The target is a DUF4258 domain-containing protein from a Candidatus Pacearchaeota archaeon, possibly just one domain of it.

Target sequence: MKIILTQHVKEQMEERGISEDEIINTIKYPENTRKIDELYYAQKKTAQGTIEVVYEKQSYIKVITVYPL

The binder is a 126-residue nanobody, which starts as: QVQLQESGGGLVMTGGSLRLSCAVSGRTSSLIAIAWFRQAPGKEREFVSGMGWGIGRTYSADSVKDRFTISRDKTKNTVYLQMNSLKPEDTAVYYCAASNYGGGPDDFTPDGDWYWGQGTQVTVSS

Structure prediction before any mutation:
């Protein structure tokens, strides 16, 4: 399944030191996931702390935002 | 697009309480965050209290965290700011703001991509 990163997410990744691999791993192998309305909220611990990835799921995955908790 | 309409502002005595409301309408299914900001005359707009639209985790500025509480009524798409123990320093125009981005603790800043309400005046007198 294809994963698309928006320009907003790419900017957040740079500002926050979050890698594409961390985002992909959080979506594929989350420690926690919740669906609220049409959005998925996935969490995973990384070396620098827990991150949350918010995404839409259609025929592809569109990452909306990512932030450390 | 989303529309935000604040209400509940007014004049209140020091030590009093006030509850602000923000009616949220339009395309709310894509919202990630909602927050209250305020701006006193001659000052920059500052963060007061915010929450995730989905998960509902809340954040507040240190200056208000023991006195102000943000909450949401999902059945009415209405967000509230309960303000207790008000001080003259809380006098400001209060704005409700919503965003399709953010949601984490560092995202509640005035320079984000917010949809803004028109504001409601809160005046705290001695």
């Amino acid at each position: 399944m294809k994963i698309i990163l928006t320009q907003h997410v790419k900017e957040q990744m740079e500002e926050r030191g979050i890698s594409e691999d961390e985002i992909i791993n959080t979506i594929k192998y989350p420690e926690n996931t919740r669906k609220i309305d049409e959005l998925y909220y996935a969490q995973k611990k990384t070396a620098q702390g827990t991150i949350e990835v918010v995404y839409e799921k259609q025929s592809y995955i569109k990452v909306i935002t990512v932030y450390p908790l | 697009q989303v529309q935000l309409q604040e209400s509940g502002g007014g004049l209140v005595m020091t030590g009093g309480s006030l509850r602000l409301s923000c009616a949220v309408s339009g395309r709310t299914s894509s919202l990630i965050a909602i927050a209250w900001f305020r701006q006193a005359p001659g000052k920059e707009r500052e963060f007061v209290s915010g929450m995730g639209w989905g998960i509902g985790r809340t954040y507040s500025a240190d200056s208000v965290k023991d006195r102000f509480t943000i909450s949401r009524d999902k059945t009415k798409n209405t967000v509230y700011l309960q303000m207790n123990s008000l001080k003259p320093e809380d006098t400001a125009v209060y704005y409700c703001a919503a965003s399709n981005y953010g949601g984490g603790p560092d995202d509640f800043t005035p320079d984000g991509d917010w949809y803004w309400g028109q504001g409601t005046q809160v005046t705290v007198s001695s």

The site lies mostly on the target's strands, where I36, L39, Y41, V54, I64, T65 and Y67 offer a largely hydrophobic surface alongside charged R34, E52 and E56. Helices add H8 and R16, and loops add D37 and L69.

At the start, the binder's I55 rests against target R34, I36 and Y41. In its CDR3 loop, Y101 meets target H8, the G102 backbone hydrogen-bonds to T65, and D107 forms a salt bridge with R16. Numbering is sequential along each chain and follows no antibody scheme. Nothing here has been assayed: all structures and effects on binding are a model's predictions.

## Step 1: Larger rings in CDR3

Binder Y101 lies against target H8, and P105 grazes P68. Does Y101->W/P105->F weaken or strengthen the grip?

It is predicted to weaken it sharply. The model finds no reliable placement for this variant. The larger rings may crowd the interface, but there are no contacts to confirm that.

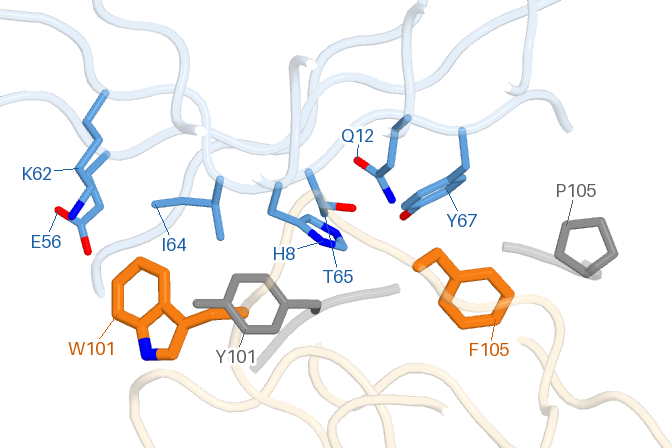
Y101->W/P105->F laid onto the earlier pose, with old side chains gray, new ones orange, and target residues, including H8, T65 and Y67, blue. Throughout, dashed lines are the polar contacts of just the one model drawn; only those that persist from model to model count as bonds in the text.

## Step 2: Changes across CDR1 and CDR2

Binder I32 skims target L39, Y41, V54 and T65, G54 brushes I36 and Y41, and I55 leans on R34, I36 and Y41. What happens to binding with I32->Q/G54->H/I55->W?

It likely goes far down. No convincing pose emerges. Added polarity or bulk may suit this hydrophobic surface poorly, though the three effects cannot be separated.

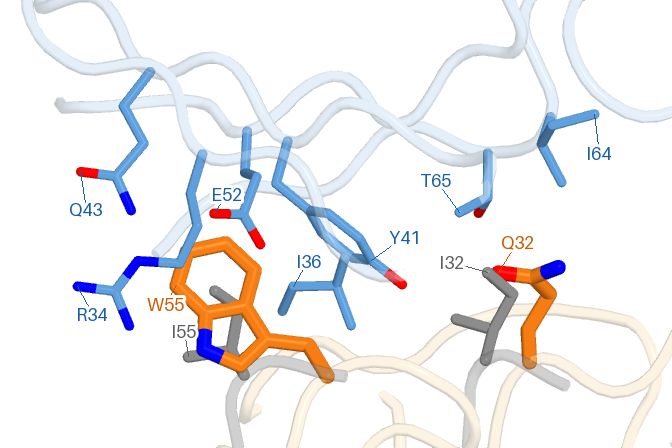
I55->W and I32->Q, with target residues including R34, I36, Y41 and T65.

## Step 3: Two peripheral positions

Binder L31 in CDR1 only just reaches target L39, as N100 in CDR3 does I64. Is L31->Y/N100->V an improvement or a regression?

Neither: it is predicted to perform on par, and the starting design stays. Y31 has no lasting contact, and V100 still only grazes I64. A salt bridge appears between binder K74 and target D37, without evident net benefit.

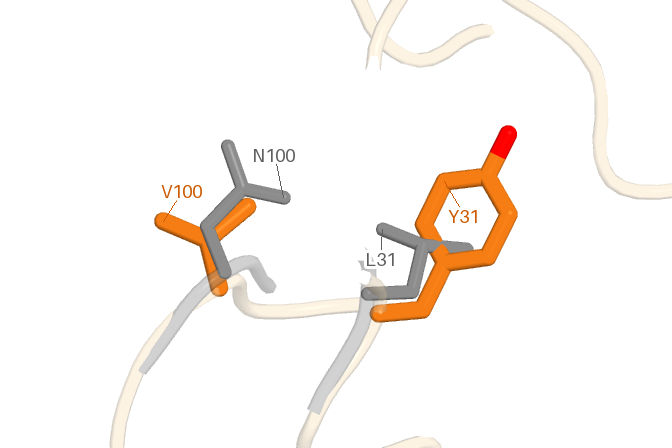
L31->Y/N100->V, with no target residue near enough to draw.

## Step 4: Positive charges in CDR1

Binder S29 brushes target D37 and L39, while S30 has no regular partner. Is S29->K/S30->R an upgrade?

Yes, a predicted upgrade, and it becomes the best design so far. K29 lies against target D37 and E38, and R30 forms salt bridges with E38 and E56. Binder I32 also settles onto L39, V54 and T65. The two long, positive side chains probably complement this acidic patch, though their individual shares are unknown.

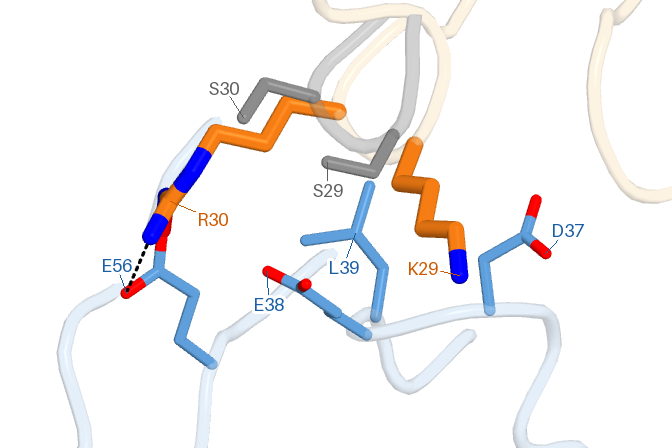
S29->K/S30->R beside target D37, E38, L39 and E56.

## Step 5: Reshaping CDR2

Binder G52 makes no stable contact, G54 skims target I36 and Y41, and I55 rests on R34 and Y41. Good or bad for binding: G52->H/G54->A/I55->L?

Good, the model predicts, and all three replacements are carried forward. H52 sits against target Y41 and hydrogen-bonds to E52 and Y67. A54 presses on I36 and Y41, while L55 keeps its predecessor's partners. A few contacts shift or lapse in the other loops. Plausibly, the new side chains fill space the glycines leave empty, with histidine offering both a flat ring and polar atoms.

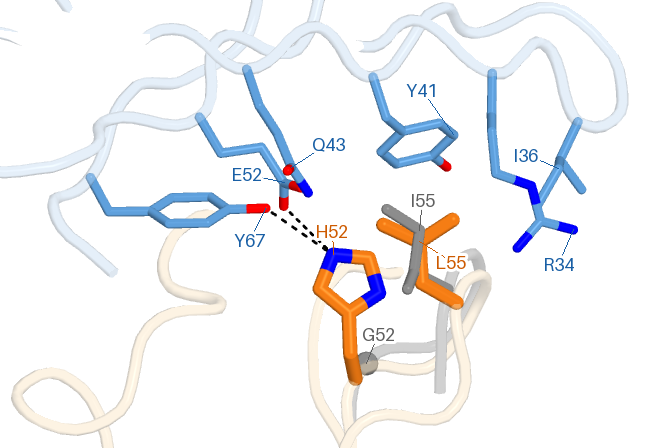
G52->H and I55->L, with target residues including R34, Y41, E52 and Y67.

## Step 6: Smaller branched side chains

Binder I34 in CDR1 has no steady partner. Y101 touches target H8, and its backbone now hydrogen-bonds to T65. Does I34->V/Y101->I help or hurt?

Neither, by prediction, so the pair is not kept. V34 stays out of contact, and I101 preserves both interactions. This suggests that position 101 can do without an aromatic ring.

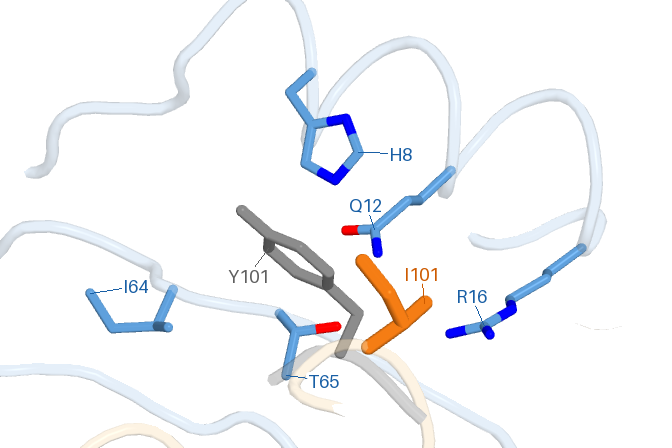
Y101->I near target H8, Q12, R16, I64 and T65.

## Step 7: A ring added, a ring removed

Binder K29 lies against target D37, and Y101 engages H8 and T65. Does K29->F/Y101->A loosen or tighten the binder's hold?

It loosens the predicted hold greatly. F29 finds no lasting partner, and A101 still touches H8 but lacks the backbone bond. Binder I32 also loses target V54, T65 and Y67. Phenylalanine may be a poor match for the acidic patch, or alanine too small to support CDR3.

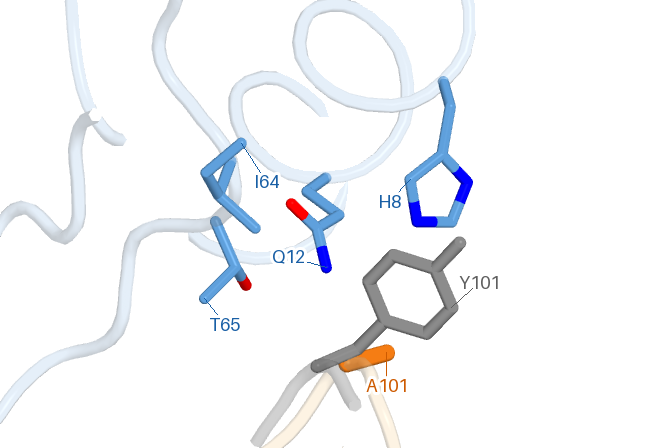
Y101->A near target H8, Q12, I64 and T65.

## Step 8: More bulk, less charge

Binder A54 nestles against target I36 and Y41, and D107 pairs with R16. What happens to binding in the A54->Y/D107->Q variant?

It likely drops steeply, and the model cannot place the binder with confidence. Tyrosine may not fit where a methyl group sits, and neutral glutamine cannot form a salt bridge. Either could be responsible.

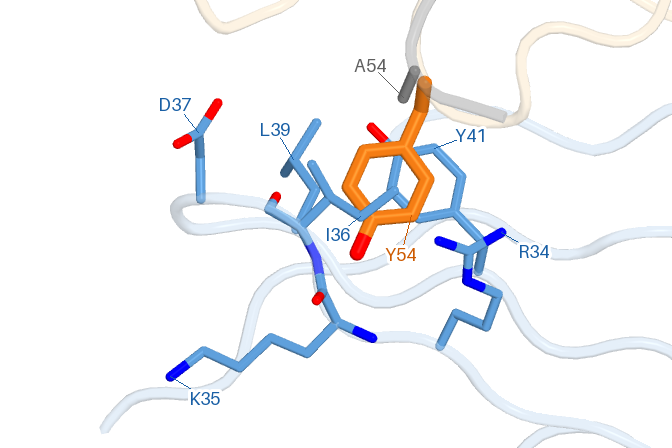
A54->Y laid onto the earlier pose, with target residues including I36, L39 and Y41.

## Step 9: Longer side chains in CDR3

Binder G102 lightly touches target R16 and Y67, and D113 grazes H8. Is G102->M/D113->E an improvement or a regression over the best design so far?

Neither: computed binding is about level, and the pair is set aside. E113 gains a hydrogen bond to H8, perhaps through its extra reach, while M102 only brushes R16. An added hydrogen bond need not make a better design.

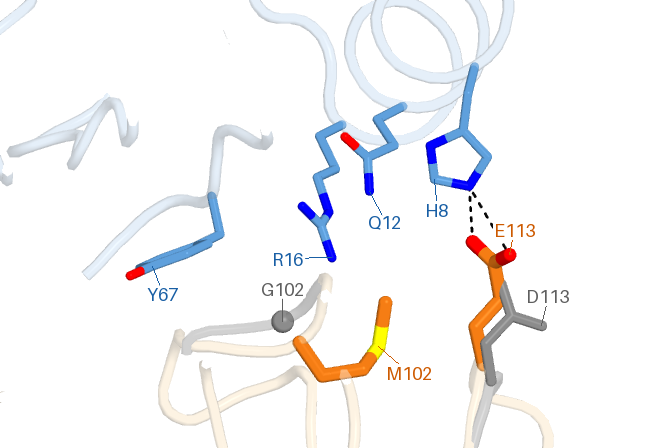
G102->M/D113->E with target H8, Q12, R16 and Y67.

## Step 10: Changes across CDR2 and CDR3

Binder H52 engages target Y41, E52 and Y67, G102 skims R16 and Y67, and P105 now rests on L69. Is H52->M/G102->F/P105->T an upgrade?

No, it is a large predicted downgrade. M52 touches Y67 but makes neither of histidine's hydrogen bonds, and F102 and T105 have no stable contacts. Losing those bonds and the proline's packing is a plausible cause, though contacts also shift elsewhere.

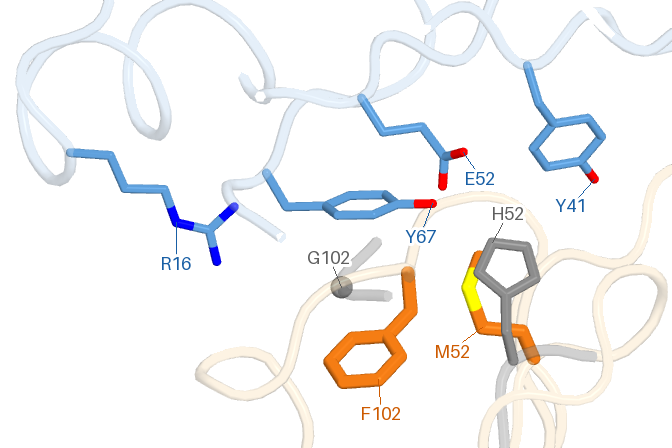
H52->M and G102->F with target R16, Y41, E52 and Y67.

## Step 11: Two isoleucines

Binder A33 in CDR1 has no regular target contact, while Y101 meets target H8 and bonds to T65 through its backbone. Good or bad for binding: A33->I/Y101->I?

Good, in the model, and this is now the best design so far. I101 keeps H8, and the backbone bond to T65 passes to binder G102. I33 gains no steady contact, I32 loses target V54 and Y67, and H52 loses its bond to target E52.

These contacts do not explain the gain. Since Y101->I is also part of the neutral step 6, I33 may help indirectly by shaping the loops, but neither replacement is tested alone.

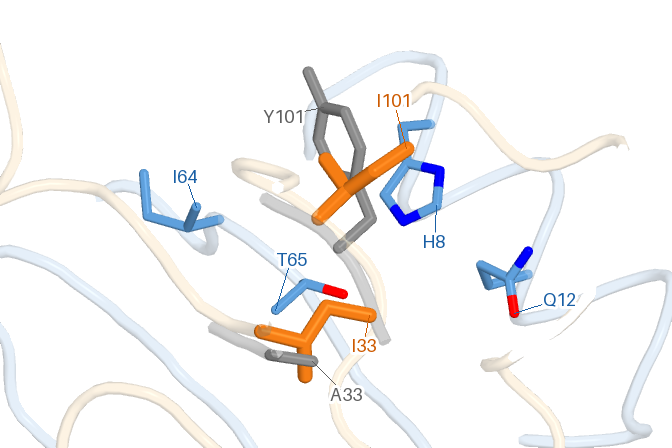
A33->I/Y101->I with target H8, Q12, I64 and T65.

## Step 12: A charge reversal and a methyl group

Binder R57 in CDR2 forms a salt bridge with target E52, and G104 in CDR3 brushes Y67 and P68. Does R57->E/G104->A help or hurt?

It is predicted to hurt badly, leaving no dependable pose. Glutamate facing glutamate probably turns attraction into repulsion, although alanine could also strain CDR3.

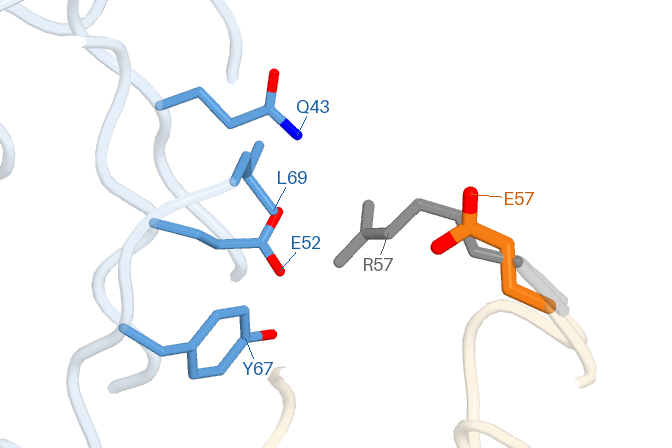
R57->E near target Q43, E52, Y67 and L69.

## Step 13: Two serines

Binder R30 pairs with target E56, while D106 in CDR3 just reaches R16. Does R30->S/D106->S weaken or strengthen the grip?

It weakens the modelled grip substantially. S30 has no lasting contact and S106 only grazes target P68, though binder I101 picks up T65. The missing salt bridge is the likeliest explanation, in keeping with step 4, but the second replacement may contribute.

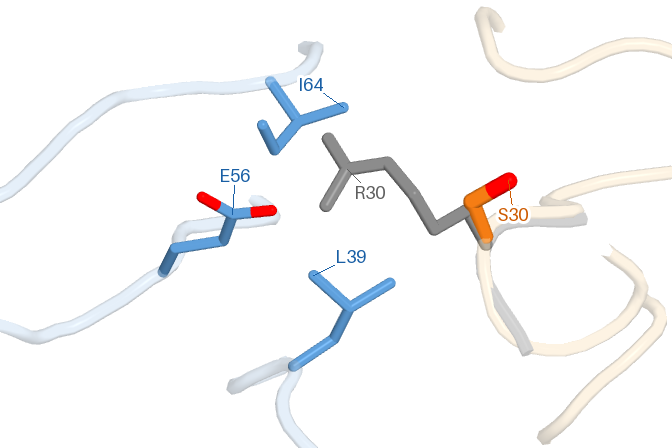
R30->S near target L39, E56 and I64.

## Step 14: Two reversions and a leucine

Binder K29 touches target D37, H52 lies on Y41 and bonds to Y67, and I101 meets H8. What happens to binding with K29->S/H52->L/I101->Y?

It likely falls a long way. S29 keeps D37 and adds a hydrogen bond to target E38, but L52 merely rests on Y67, and Y101 scarcely reaches H8. Binder L55, R57 and P105 lose target Y41, E52 and L69, respectively. The pattern suggests a disturbance around CDR2.

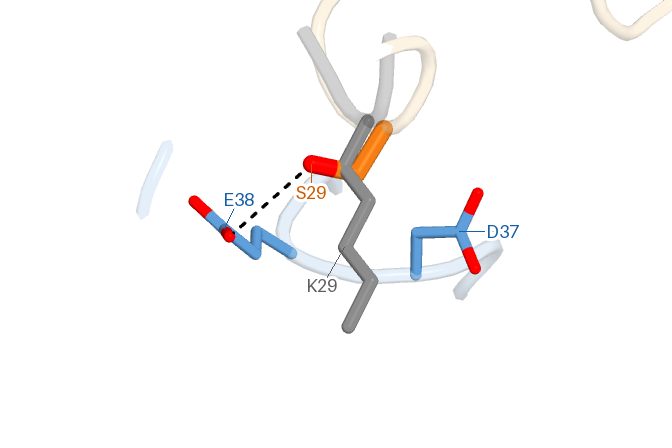
K29->S beside target D37 and E38.

## Step 15: Leucine and threonine in CDR2

Binder H52 holds target Y41 and Y67, and L55 lies across R34 and Y41. Is H52->L/L55->T an improvement or a regression?

A large regression is predicted. L52 touches only Y67 and T55 only R34, so both lose Y41. Binder R57 and P105 again lose their partners. Seeing these losses in both H52->L variants suggests that histidine helps seat this part of the interface.

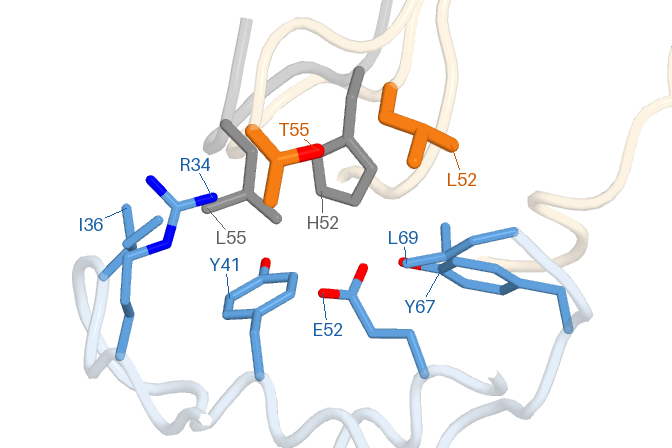
H52->L/L55->T, with target residues including R34, Y41, E52 and Y67.

## Step 16: Two hydroxyl side chains

Binder R57 pairs with target E52, and N100 skims I64. Is R57->Y/N100->S an upgrade?

No, the model expects a major downgrade. Y57 only brushes target Q43, S100 still grazes I64, and binder P105 slips off L69. As in step 12, losing the positive charge opposite target E52 is the probable cause.

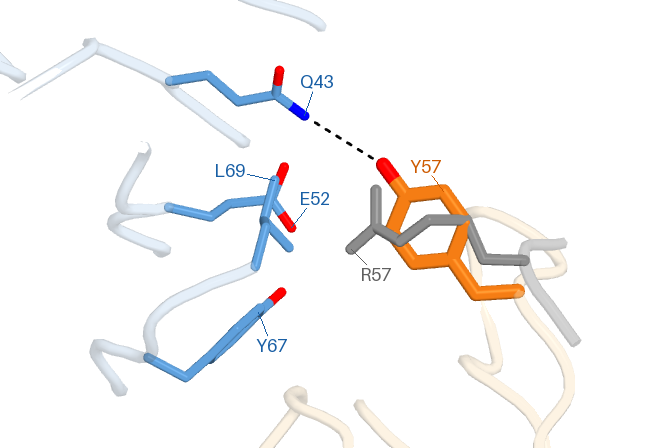
R57->Y near target Q43, E52, Y67 and L69.

## What this target wants

The best design overall comes from step 11 and carries S29->K/S30->R/A33->I/G52->H/G54->A/I55->L/Y101->I. Its predicted binding is far better than the starting design's, and its interface is modelled with confidence.

Final sequence: QVQLQESGGGLVMTGGSLRLSCAVSGRTKRLIIIAWFRQAPGKEREFVSGMHWALGRTYSADSVKDRFTISRDKTKNTVYLQMNSLKPEDTAVYYCAASNIGGGPDDFTPDGDWYWGQGTQVTVSS

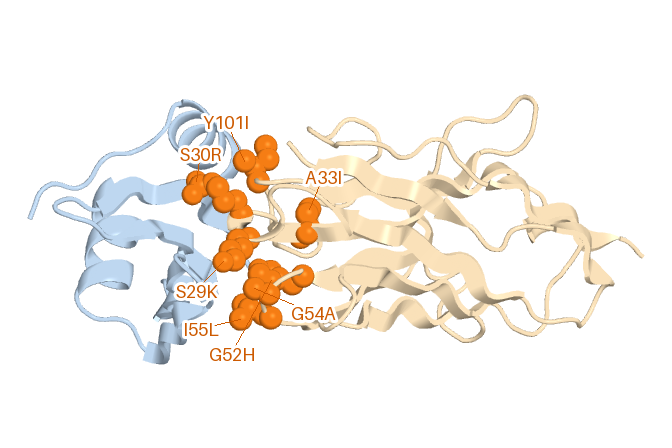
The final complex, with the target pale blue, the binder pale orange, and side chains that differ from the start as orange spheres.

The predictions favor matched charges in all three binder loops: K29 and R30 against target D37 and E56, R57 against E52, and D107 against R16.

They also favor a close fit around target Y41. That means a ring able to hydrogen-bond to Y67 at binder position 52, a small side chain at 54, and a medium aliphatic one at 55. Elsewhere, binder I32 and the G102 backbone hold target T65, a sizeable hydrophobic residue at 101 meets H8, and P105 rests on L69.

Because replacements always come in groups, these preferences are inferences. Still, the predictions argue against removing or reversing the paired charges, exchanging binder H52 for a purely hydrophobic residue, and putting large rings at binder positions 54, 55 or 105.